# Mutating a minibinder against a Bradymonadales Roadblock/LAMTOR2 domain-containing protein

Target sequence: MTVLEMSNERRRSRSKQAIQAIMLQLEHIYSREKLRNFTLGDSRGLVIASAGEQFESDALAAYAPLLARCVDRQCRQSILANVDNFVPGVDERSLHVRTFEIDGEELYLSLVGQPGVYQHVGLYRAITGVRRIFRQSALAA

Starting binder sequence: MEESLKELIRRFGESDDPEVRREARRAYRLLRRAARLAARDPEESDELMREVKEVLRRQAEKEGEEQ

Predicted structure:
């Protein structure tokens, strides 16, 4: 095993620890704020960690990169129409997607609140917590 | 009134007819593939989505025509 291969193994181990912490954070906020879904996905559209129904989490992760790249409302509405096939009833006011980068990889956090309920504090706490965990993981190197 | 693709796949996947169950499982795999391709190959993703919708819609119509 080369020095580079050993370095990659340490990165993967740290990333797993950070993702475990994020999964616990997601589950905590999901339960506390009565969210419908809370999903962290990668740039390939695969779920890394989630709370809520898995079928819906799979779709949220798959469409999150597209939603994050939309430049106008018409693009966003078109993608949300596809998401609705998997996650019935979501719209711009209940689904929030945030993008961040860890170790050169873009990640996507998708939060779905309950219909007709705005969870601004829960959304802020979730986004802030995930960013903090990833920042702390990166700095601990 | 209008069922989502998620609701159709779940319902048909619970059918007593093994052919209907197989079609539902196929539709589910295609739907997941379409979702994964959405960012990288949107034209293929759209084609797969249309295929899934057509298959499931036809199954729903057959169900409605039965007594």
């Amino acid at each position: 095993m080369t020095v580079l291969e050993m370095s990659n193994e340490r990165r993967r181990s740290r990333s797993k620890q950070a993702i475990q912490a994020i999964m616990l954070q997601l589950e905590h906020i999901y339960s506390r704020e009565k969210l419908r879904n809370f999903t962290l996905g990668d740039s390939r559209g695969l779920v890394i960690a989630s709370a809520g129904e898995q079928f819906e989490s799979d779709a949220l992760a798959a469409y999150a990169p597209l939603l994050a790249r939309c430049v106008d409302r018409q693009c966003r509405q078109s993608i949300l129409a596809n998401v609705d096939n998997f996650v019935p009833g979501v719209d711009e006011r209940s689904l929030h997607v945030r993008t961040f980068e860890i170790d050169g990889e873009e990640l996507y956090l998708s939060l779905v609140g309950q219909p007709g309920v705005y969870q601004h504090v829960g959304l802020y706490r979730a986004i802030t917590g995930v960013r903090r965990i990833f920042r702390q993981s990166a700095l601990a190197a | 009134m209008e069922e989502s693709l998620k609701e159709l796949i779940r319902r048909f996947g619970e059918s007593d007819d093994p052919e209907v169950r197989r079609e539902a499982r196929r539709a589910y795999r295609l739907l997941r593939r379409a979702a994964r391709l959405a960012a990288r190959d949107p034209e293929e993703s759209d084609e797969l989505m249309r295929e899934v919708k057509e298959v499931l819609r036809r199954q729903a119509e057959k169900e409605g025509e039965e007594q």

All structures and binding outcomes here are computed predictions, with no affinity measurements behind them.

## Round 1: Leu31→Gln

Leu31→Gln is predicted to diminish binding, so the starting design remains the reference. Leu31, in the binder's second helix, rests against target Phe86. The variant has no reliable pose, perhaps because a polar amide is a poor partner for that ring.

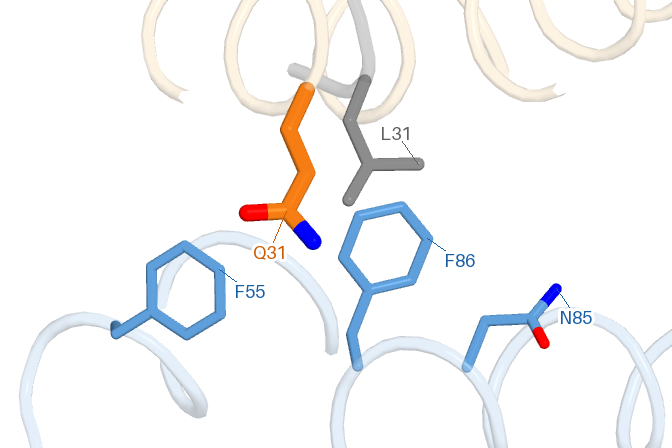
Leu31→Gln near target Phe55, Asn85 and Phe86, with the old side chain gray, the new one orange and target residues blue. Here and below, any dashes link polar atoms that lie close in one sampled model; a bond that most other predictions lack is treated as absent in the text.

## Round 2: Lys6→Arg

With Lys6→Arg, predicted affinity falls, and the mutation is dropped. Lys6, in the first helix, forms salt bridges with target Glu53 and Glu56 and lies against Phe55, Phe86 and Pro88. Arginine keeps the charge, yet the variant cannot be placed with confidence, leaving the loss unexplained.

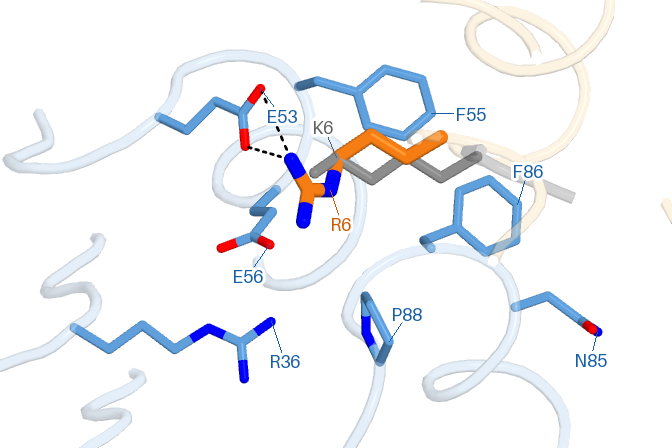
Lys6→Arg beside target Glu53, Phe55, Glu56 and Phe86.

## Round 3: Asp46→Asn

Asp46→Asn is predicted to boost binding greatly and becomes the reference. The third helix loses a negative charge, but neither side chain touches the target consistently, so local contacts do not explain the gain. The pose shifts: binder Tyr28 hydrogen-bonds to target Glu53 and Leu31 reaches target Phe55, while binder Ser4 and Leu5 lose contacts and Lys6 gives up its Glu53 salt bridge.

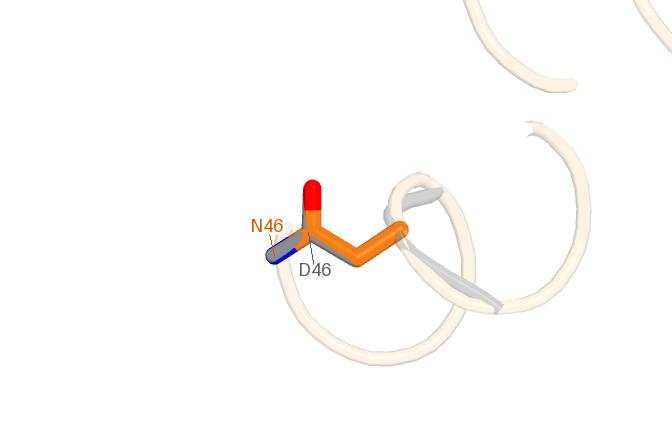
Asp46→Asn, with the earlier binder superimposed on the variant's pose and no target residue near enough to draw.

## Round 4: Leu31→Ser/Ala38→Arg/Ala39→Leu

Predicted affinity falls sharply with Leu31→Ser/Ala38→Arg/Ala39→Leu, and the reference stands. Binder Leu31 had covered target Phe55 and Phe86, while the alanines sat by Ala62, Tyr63 and Phe86. No dependable pose emerges. Lost hydrophobic surface at 31 and crowding at 38 are both plausible causes.

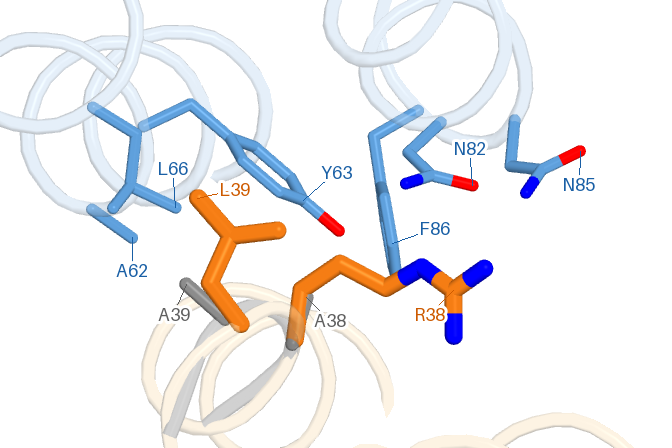
Ala38→Arg and Ala39→Leu overlaid on the reference pose, near target Ala62, Tyr63, Leu66 and Phe86.

## Round 5: Leu31→Ser/Ala34→Leu/Met49→Leu

Leu31→Ser/Ala34→Leu/Met49→Leu is predicted to be strongly deleterious and is discarded. All three original residues touch target Phe86, with Met49 reaching it from the third helix. The variant's placement is uncertain; reshaping so much of the ring's surroundings may spoil the fit.

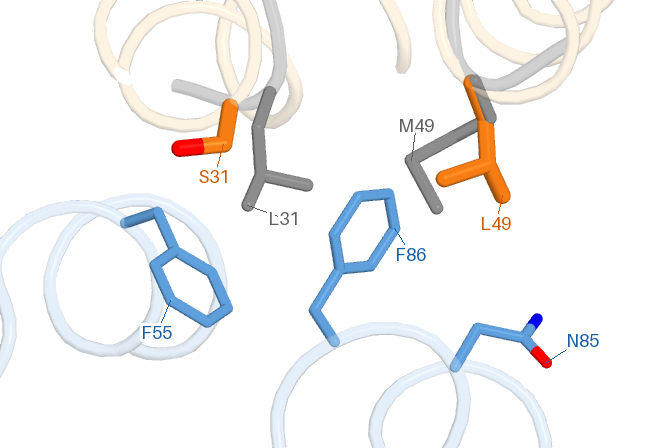
Leu31→Ser and Met49→Leu overlaid on the reference pose, by target Phe55, Asn85 and Phe86.

## Round 6: Tyr28→Leu/Leu31→Phe/Ala35→Lys

Tyr28→Leu/Leu31→Phe/Ala35→Lys is predicted to diminish binding greatly and is set aside. Leucine cannot make Tyr28's hydrogen bond to target Glu53. Lysine puts a charge where Ala35 met target Asp58, Ala59 and Phe86, a partly nonpolar site. No convincing complex is found, and the effects cannot be separated.

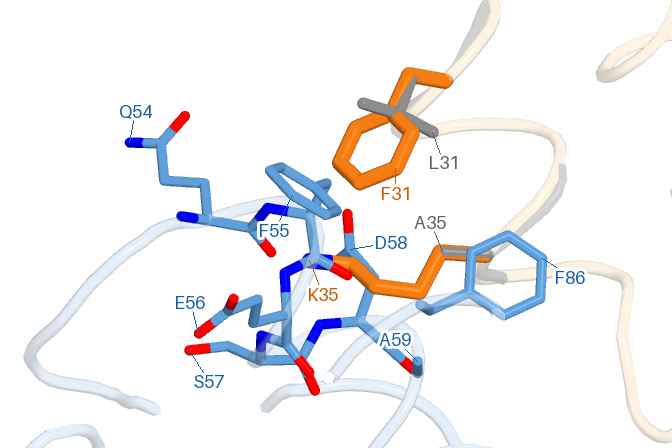
Leu31→Phe and Ala35→Lys overlaid on the reference pose, near target Phe55, Asp58, Ala59 and Phe86.

## Round 7: Lys6→Arg/Ile9→Leu/Ala35→Leu

Predicted affinity rises with Lys6→Arg/Ile9→Leu/Ala35→Leu, which becomes the reference. Leu35 keeps alanine's contacts and extends to target Ala62 and Tyr63, plausibly filling spare room. Leu9 meets target Phe55, which Ile9 did not steadily reach, and Arg6 lies against the same ring.

The pose shifts again: binder Tyr28 leaves the target, and Asn46 hydrogen-bonds to target Asn82. The gain belongs to the combination, which includes an arginine that was unfavorable alone in the starting design.

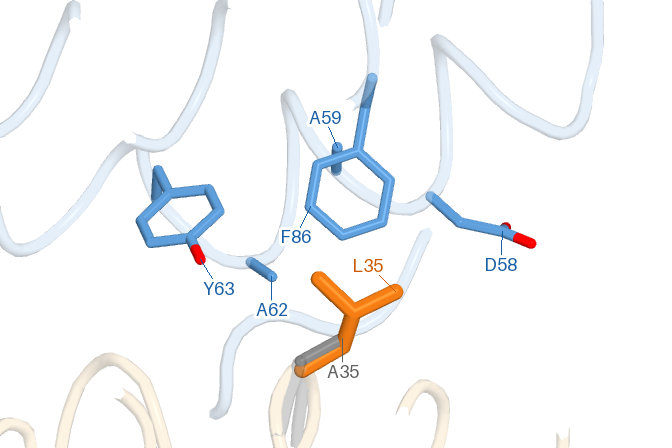
Ala35→Leu among target Asp58, Ala59, Ala62, Tyr63 and Phe86, with the earlier binder superimposed on the variant's pose.

## Round 8: Leu35→Trp

Leu35→Trp is predicted to be highly deleterious, so leucine stays. Tryptophan retains leucine's partners and adds target Phe55, but hydrogen bonds from binder Asn46 and Lys53 to target Asn82 and Asn85 disappear. The large indole may wedge the surfaces apart.

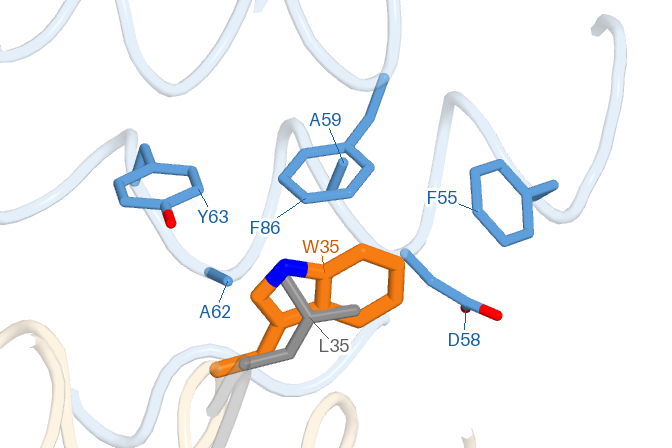
Leu35→Trp among target Phe55, Asp58, Ala62, Tyr63 and Phe86.

## Round 9: Leu5→Tyr/Arg6→Leu/Asn46→Tyr

With Leu5→Tyr/Arg6→Leu/Asn46→Tyr, predicted affinity falls steeply, and the reference is kept. Leu5 had touched target Asn85 and Phe86, Arg6 had met Phe55, and Asn46 had bonded to Asn82. The variant has no trustworthy pose; the tyrosines may be too bulky.

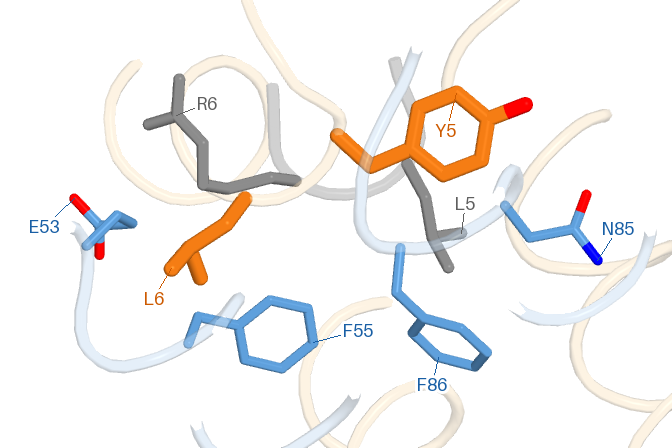
Leu5→Tyr and Arg6→Leu near target Glu53, Phe55, Asn85 and Phe86.

## Round 10: Leu9→Phe/Ala39→Val/Asn46→Gln

Leu9→Phe/Ala39→Val/Asn46→Gln is predicted to diminish binding and is not retained. Phe9 loses leucine's contact with target Phe55. Val39 still touches target Pro65 but lacks Ala39's backbone hydrogen bond to Arg69. Gln46 only grazes target Asn82, suggesting that the amide's reach matters.

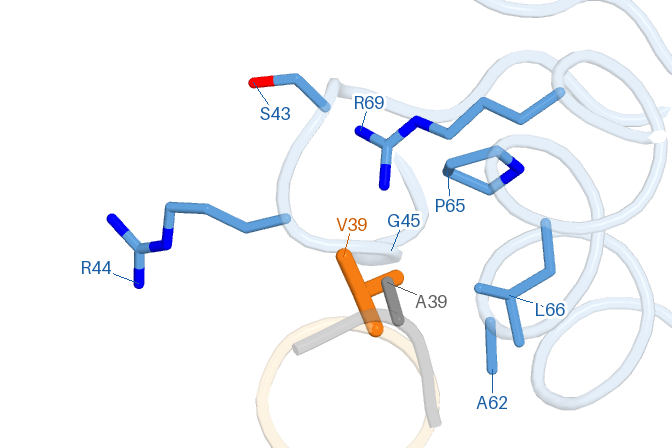
Ala39→Val near target Arg44, Pro65, Leu66 and Arg69.

## Round 11: Ala39→Phe

Predicted affinity falls markedly with Ala39→Phe, leaving the reference unchanged. The ring spreads across target Pro65, Leu66 and Arg69, but the backbone hydrogen bond to Arg69 is lost. In this setting, the added packing apparently does not compensate.

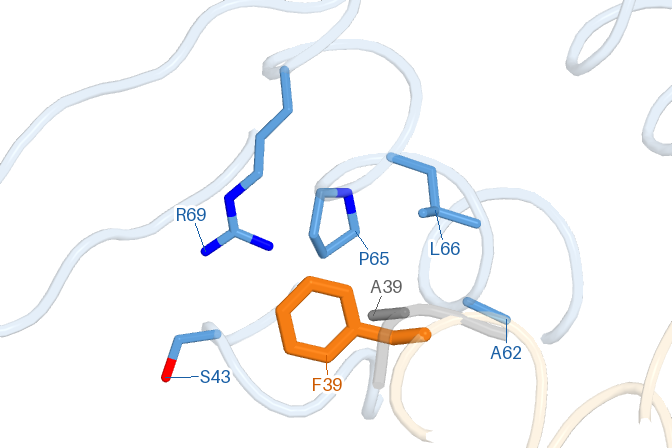
Ala39→Phe beside target Pro65, Leu66 and Arg69.

## Round 12: Leu9→Arg/Ala39→Leu/Asn46→Ala

Leu9→Arg/Ala39→Leu/Asn46→Ala is predicted to be strongly deleterious and is dropped. It puts a charge by target Phe55, enlarges the residue facing Pro65 and removes the amide that bonds to Asn82. Any of these could contribute, and the pose is too uncertain to say which.

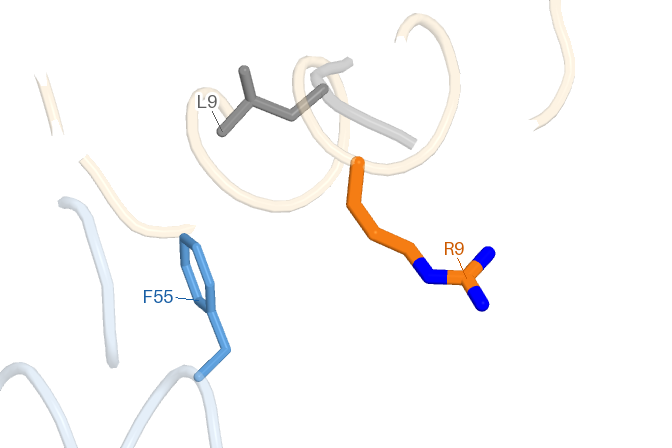
Leu9→Arg overlaid on the reference pose, beside target Phe55.

## Round 13: Leu5→Glu/Arg6→Ser/Ala39→Ser

Leu5→Glu/Arg6→Ser/Ala39→Ser is predicted to diminish binding severely, and the reference holds. No reliable arrangement is found. Charged or small polar side chains probably cover target Phe86, Phe55 and Pro65 less well than Leu5, Arg6 and Ala39 did.

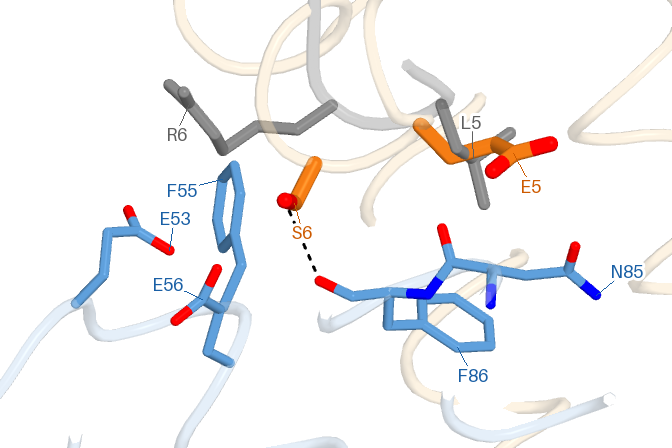
Leu5→Glu and Arg6→Ser near target Glu53, Phe55, Glu56 and Phe86.

## Round 14: Leu31→Phe/Ala39→Phe/Met49→Leu

Leu31→Phe/Ala39→Phe/Met49→Leu is predicted to be beneficial and becomes the reference. Phe31 keeps target Phe55 and Phe86 and adds Asn85, while Leu49 keeps Phe86 and also gains Asn85. Phe39 trades the backbone hydrogen bond for packing across target Arg44, Pro65, Leu66 and Arg69. Binder Leu35 replaces Leu9 against target Phe55, and binder Arg32 loses its salt bridge to Asp58.

Since Ala39→Phe alone was strongly unfavorable, the mutations at 31 and 49 probably either accommodate it or outweigh its cost.

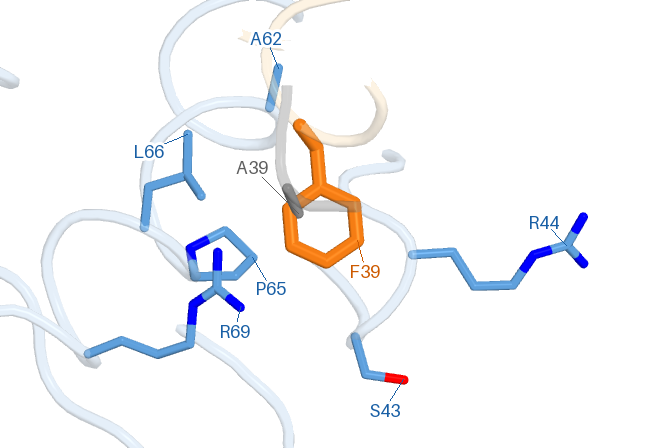
Ala39→Phe near target Arg44, Pro65, Leu66 and Arg69.

## Round 15: Ala34→Ile

Ala34→Ile is predicted to be highly deleterious, so alanine stays. Alanine only brushes target Phe86, and isoleucine makes little more than glancing contact with Tyr63 and Phe86. Binder Phe31 loses target Asn85 and Leu35 slides off Phe55, suggesting that the branched side chain disturbs its neighbors.

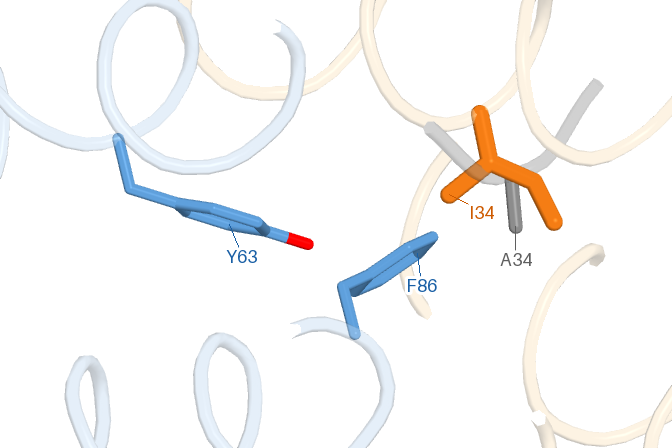
Ala34→Ile beside target Tyr63 and Phe86.

## Round 16: Phe39→Gln

Phe39→Gln is predicted to be roughly neutral, and the reference keeps phenylalanine. Glutamine still lies against target Pro65 and Leu66 and hydrogen-bonds to the backbone of Arg44, in a target loop. That bond may offset the lost ring contacts.

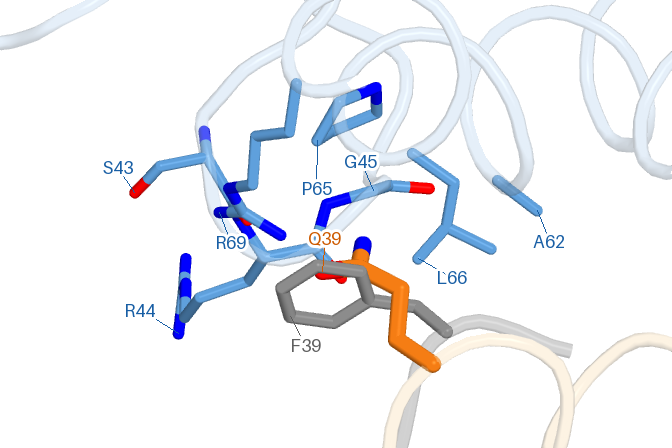
Phe39→Gln near target Arg44, Pro65, Leu66 and Arg69.

## Round 17: Ala38→Met

Predicted affinity falls sharply with Ala38→Met, which is discarded. Ala38 sits against target Tyr63, and the variant cannot be docked with confidence. As with the arginine tried here, there may be no room for a long side chain.

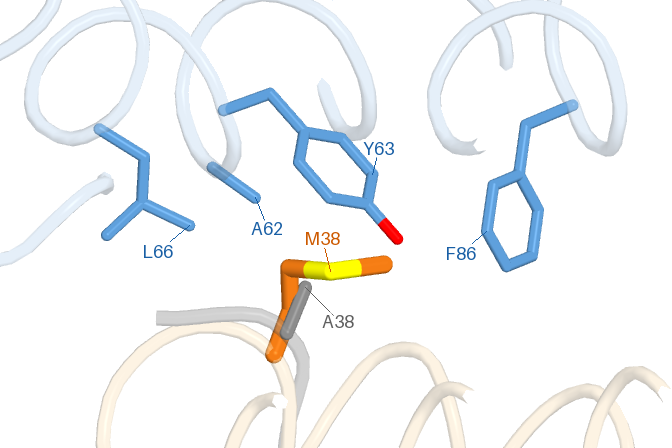
Ala38→Met overlaid on the reference pose, near target Ala62, Tyr63, Leu66 and Phe86.

## Round 18: Arg6→Lys/Arg32→Gln/Leu49→Phe

Arg6→Lys/Arg32→Gln/Leu49→Phe is predicted to diminish binding greatly and is not adopted. In the reference, Arg6 pairs with target Glu53 and rests on Phe55, which Arg32 merely skims. Leu49 meets target Asn85 and Phe86. A ring at 49 might crowd that site, but the variant's pose is too doubtful to tell.

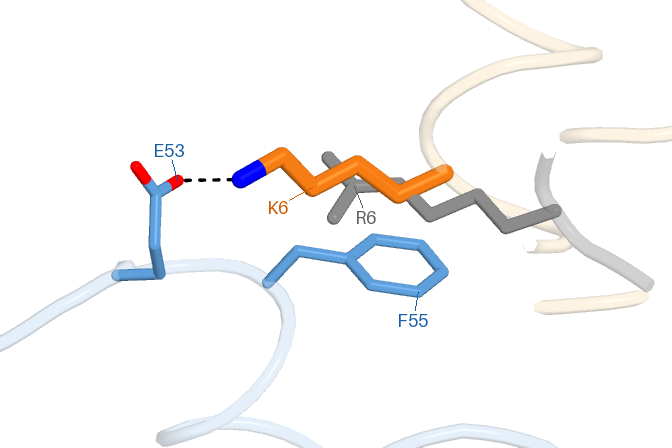
Arg6→Lys beside target Glu53 and Phe55.

## Round 19: Arg6→Leu/Arg32→Tyr/Phe39→Tyr

Arg6→Leu/Arg32→Tyr/Phe39→Tyr is predicted to be strongly deleterious, and the reference stands. Tyr32 settles against target Phe55, and Tyr39 adds a hydrogen bond to target Arg69. However, Leu6 cannot form the Glu53 salt bridge, and binder Asn46 loses its bond to Asn82. Those losses, with two positive charges removed near an acidic stretch of the target, may outweigh the gains.

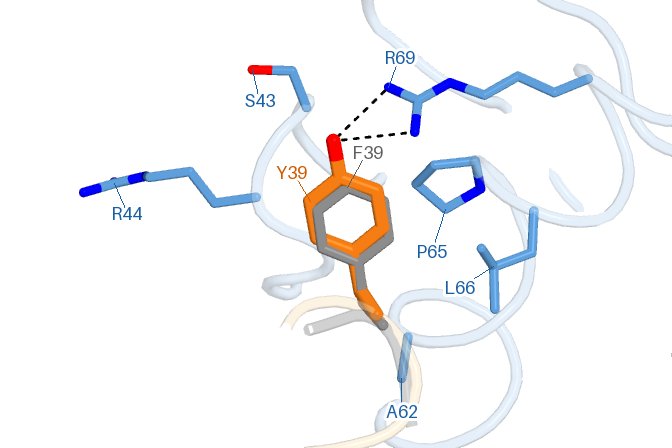
Phe39→Tyr near target Arg44, Pro65, Leu66 and Arg69.

## The resulting design

The best design is the reference from round 14, combining the mutations of rounds 3, 7 and 14. It has a confidently modelled interface and far higher predicted affinity than the start.

Final binder sequence: MEESLRELLRRFGESDDPEVRREARRAYRLFRRALRLAFRDPEESNELLREVKEVLRRQAEKEGEEQ

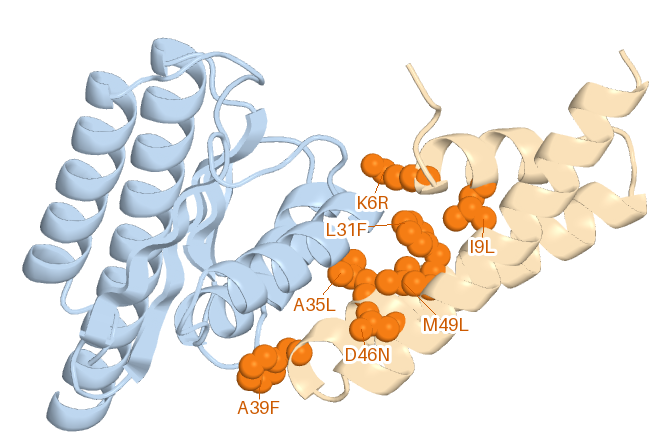
The final complex, with the target pale blue, the binder pale orange and side chains that differ from the start as orange spheres.

## What this target wants from a binder

The predictions favor a fitted hydrophobic surface around target Phe55 and Phe86, supplied by binder Phe31, Leu35 and Leu49. Polar contacts flank it: binder Arg6 pairs with target Glu53, Asn46 with Asn82, and Lys53 with Asn85. Binder Ser4 and Leu5 add contacts with target Pro88 and Asn85.

Binder positions 34 and 38 are best left as alanine. Position 39, facing target Pro65 and Leu66, depends on context: phenylalanine and glutamine serve about equally once Phe31 and Leu49 are present.

The predictions disfavor polar residues at binder position 31, tryptophan at 35 and aspartate at 46. They also give little reason to add bulk simply to touch more of the target, since several variants gain contacts yet lose hydrogen bonds and predicted affinity.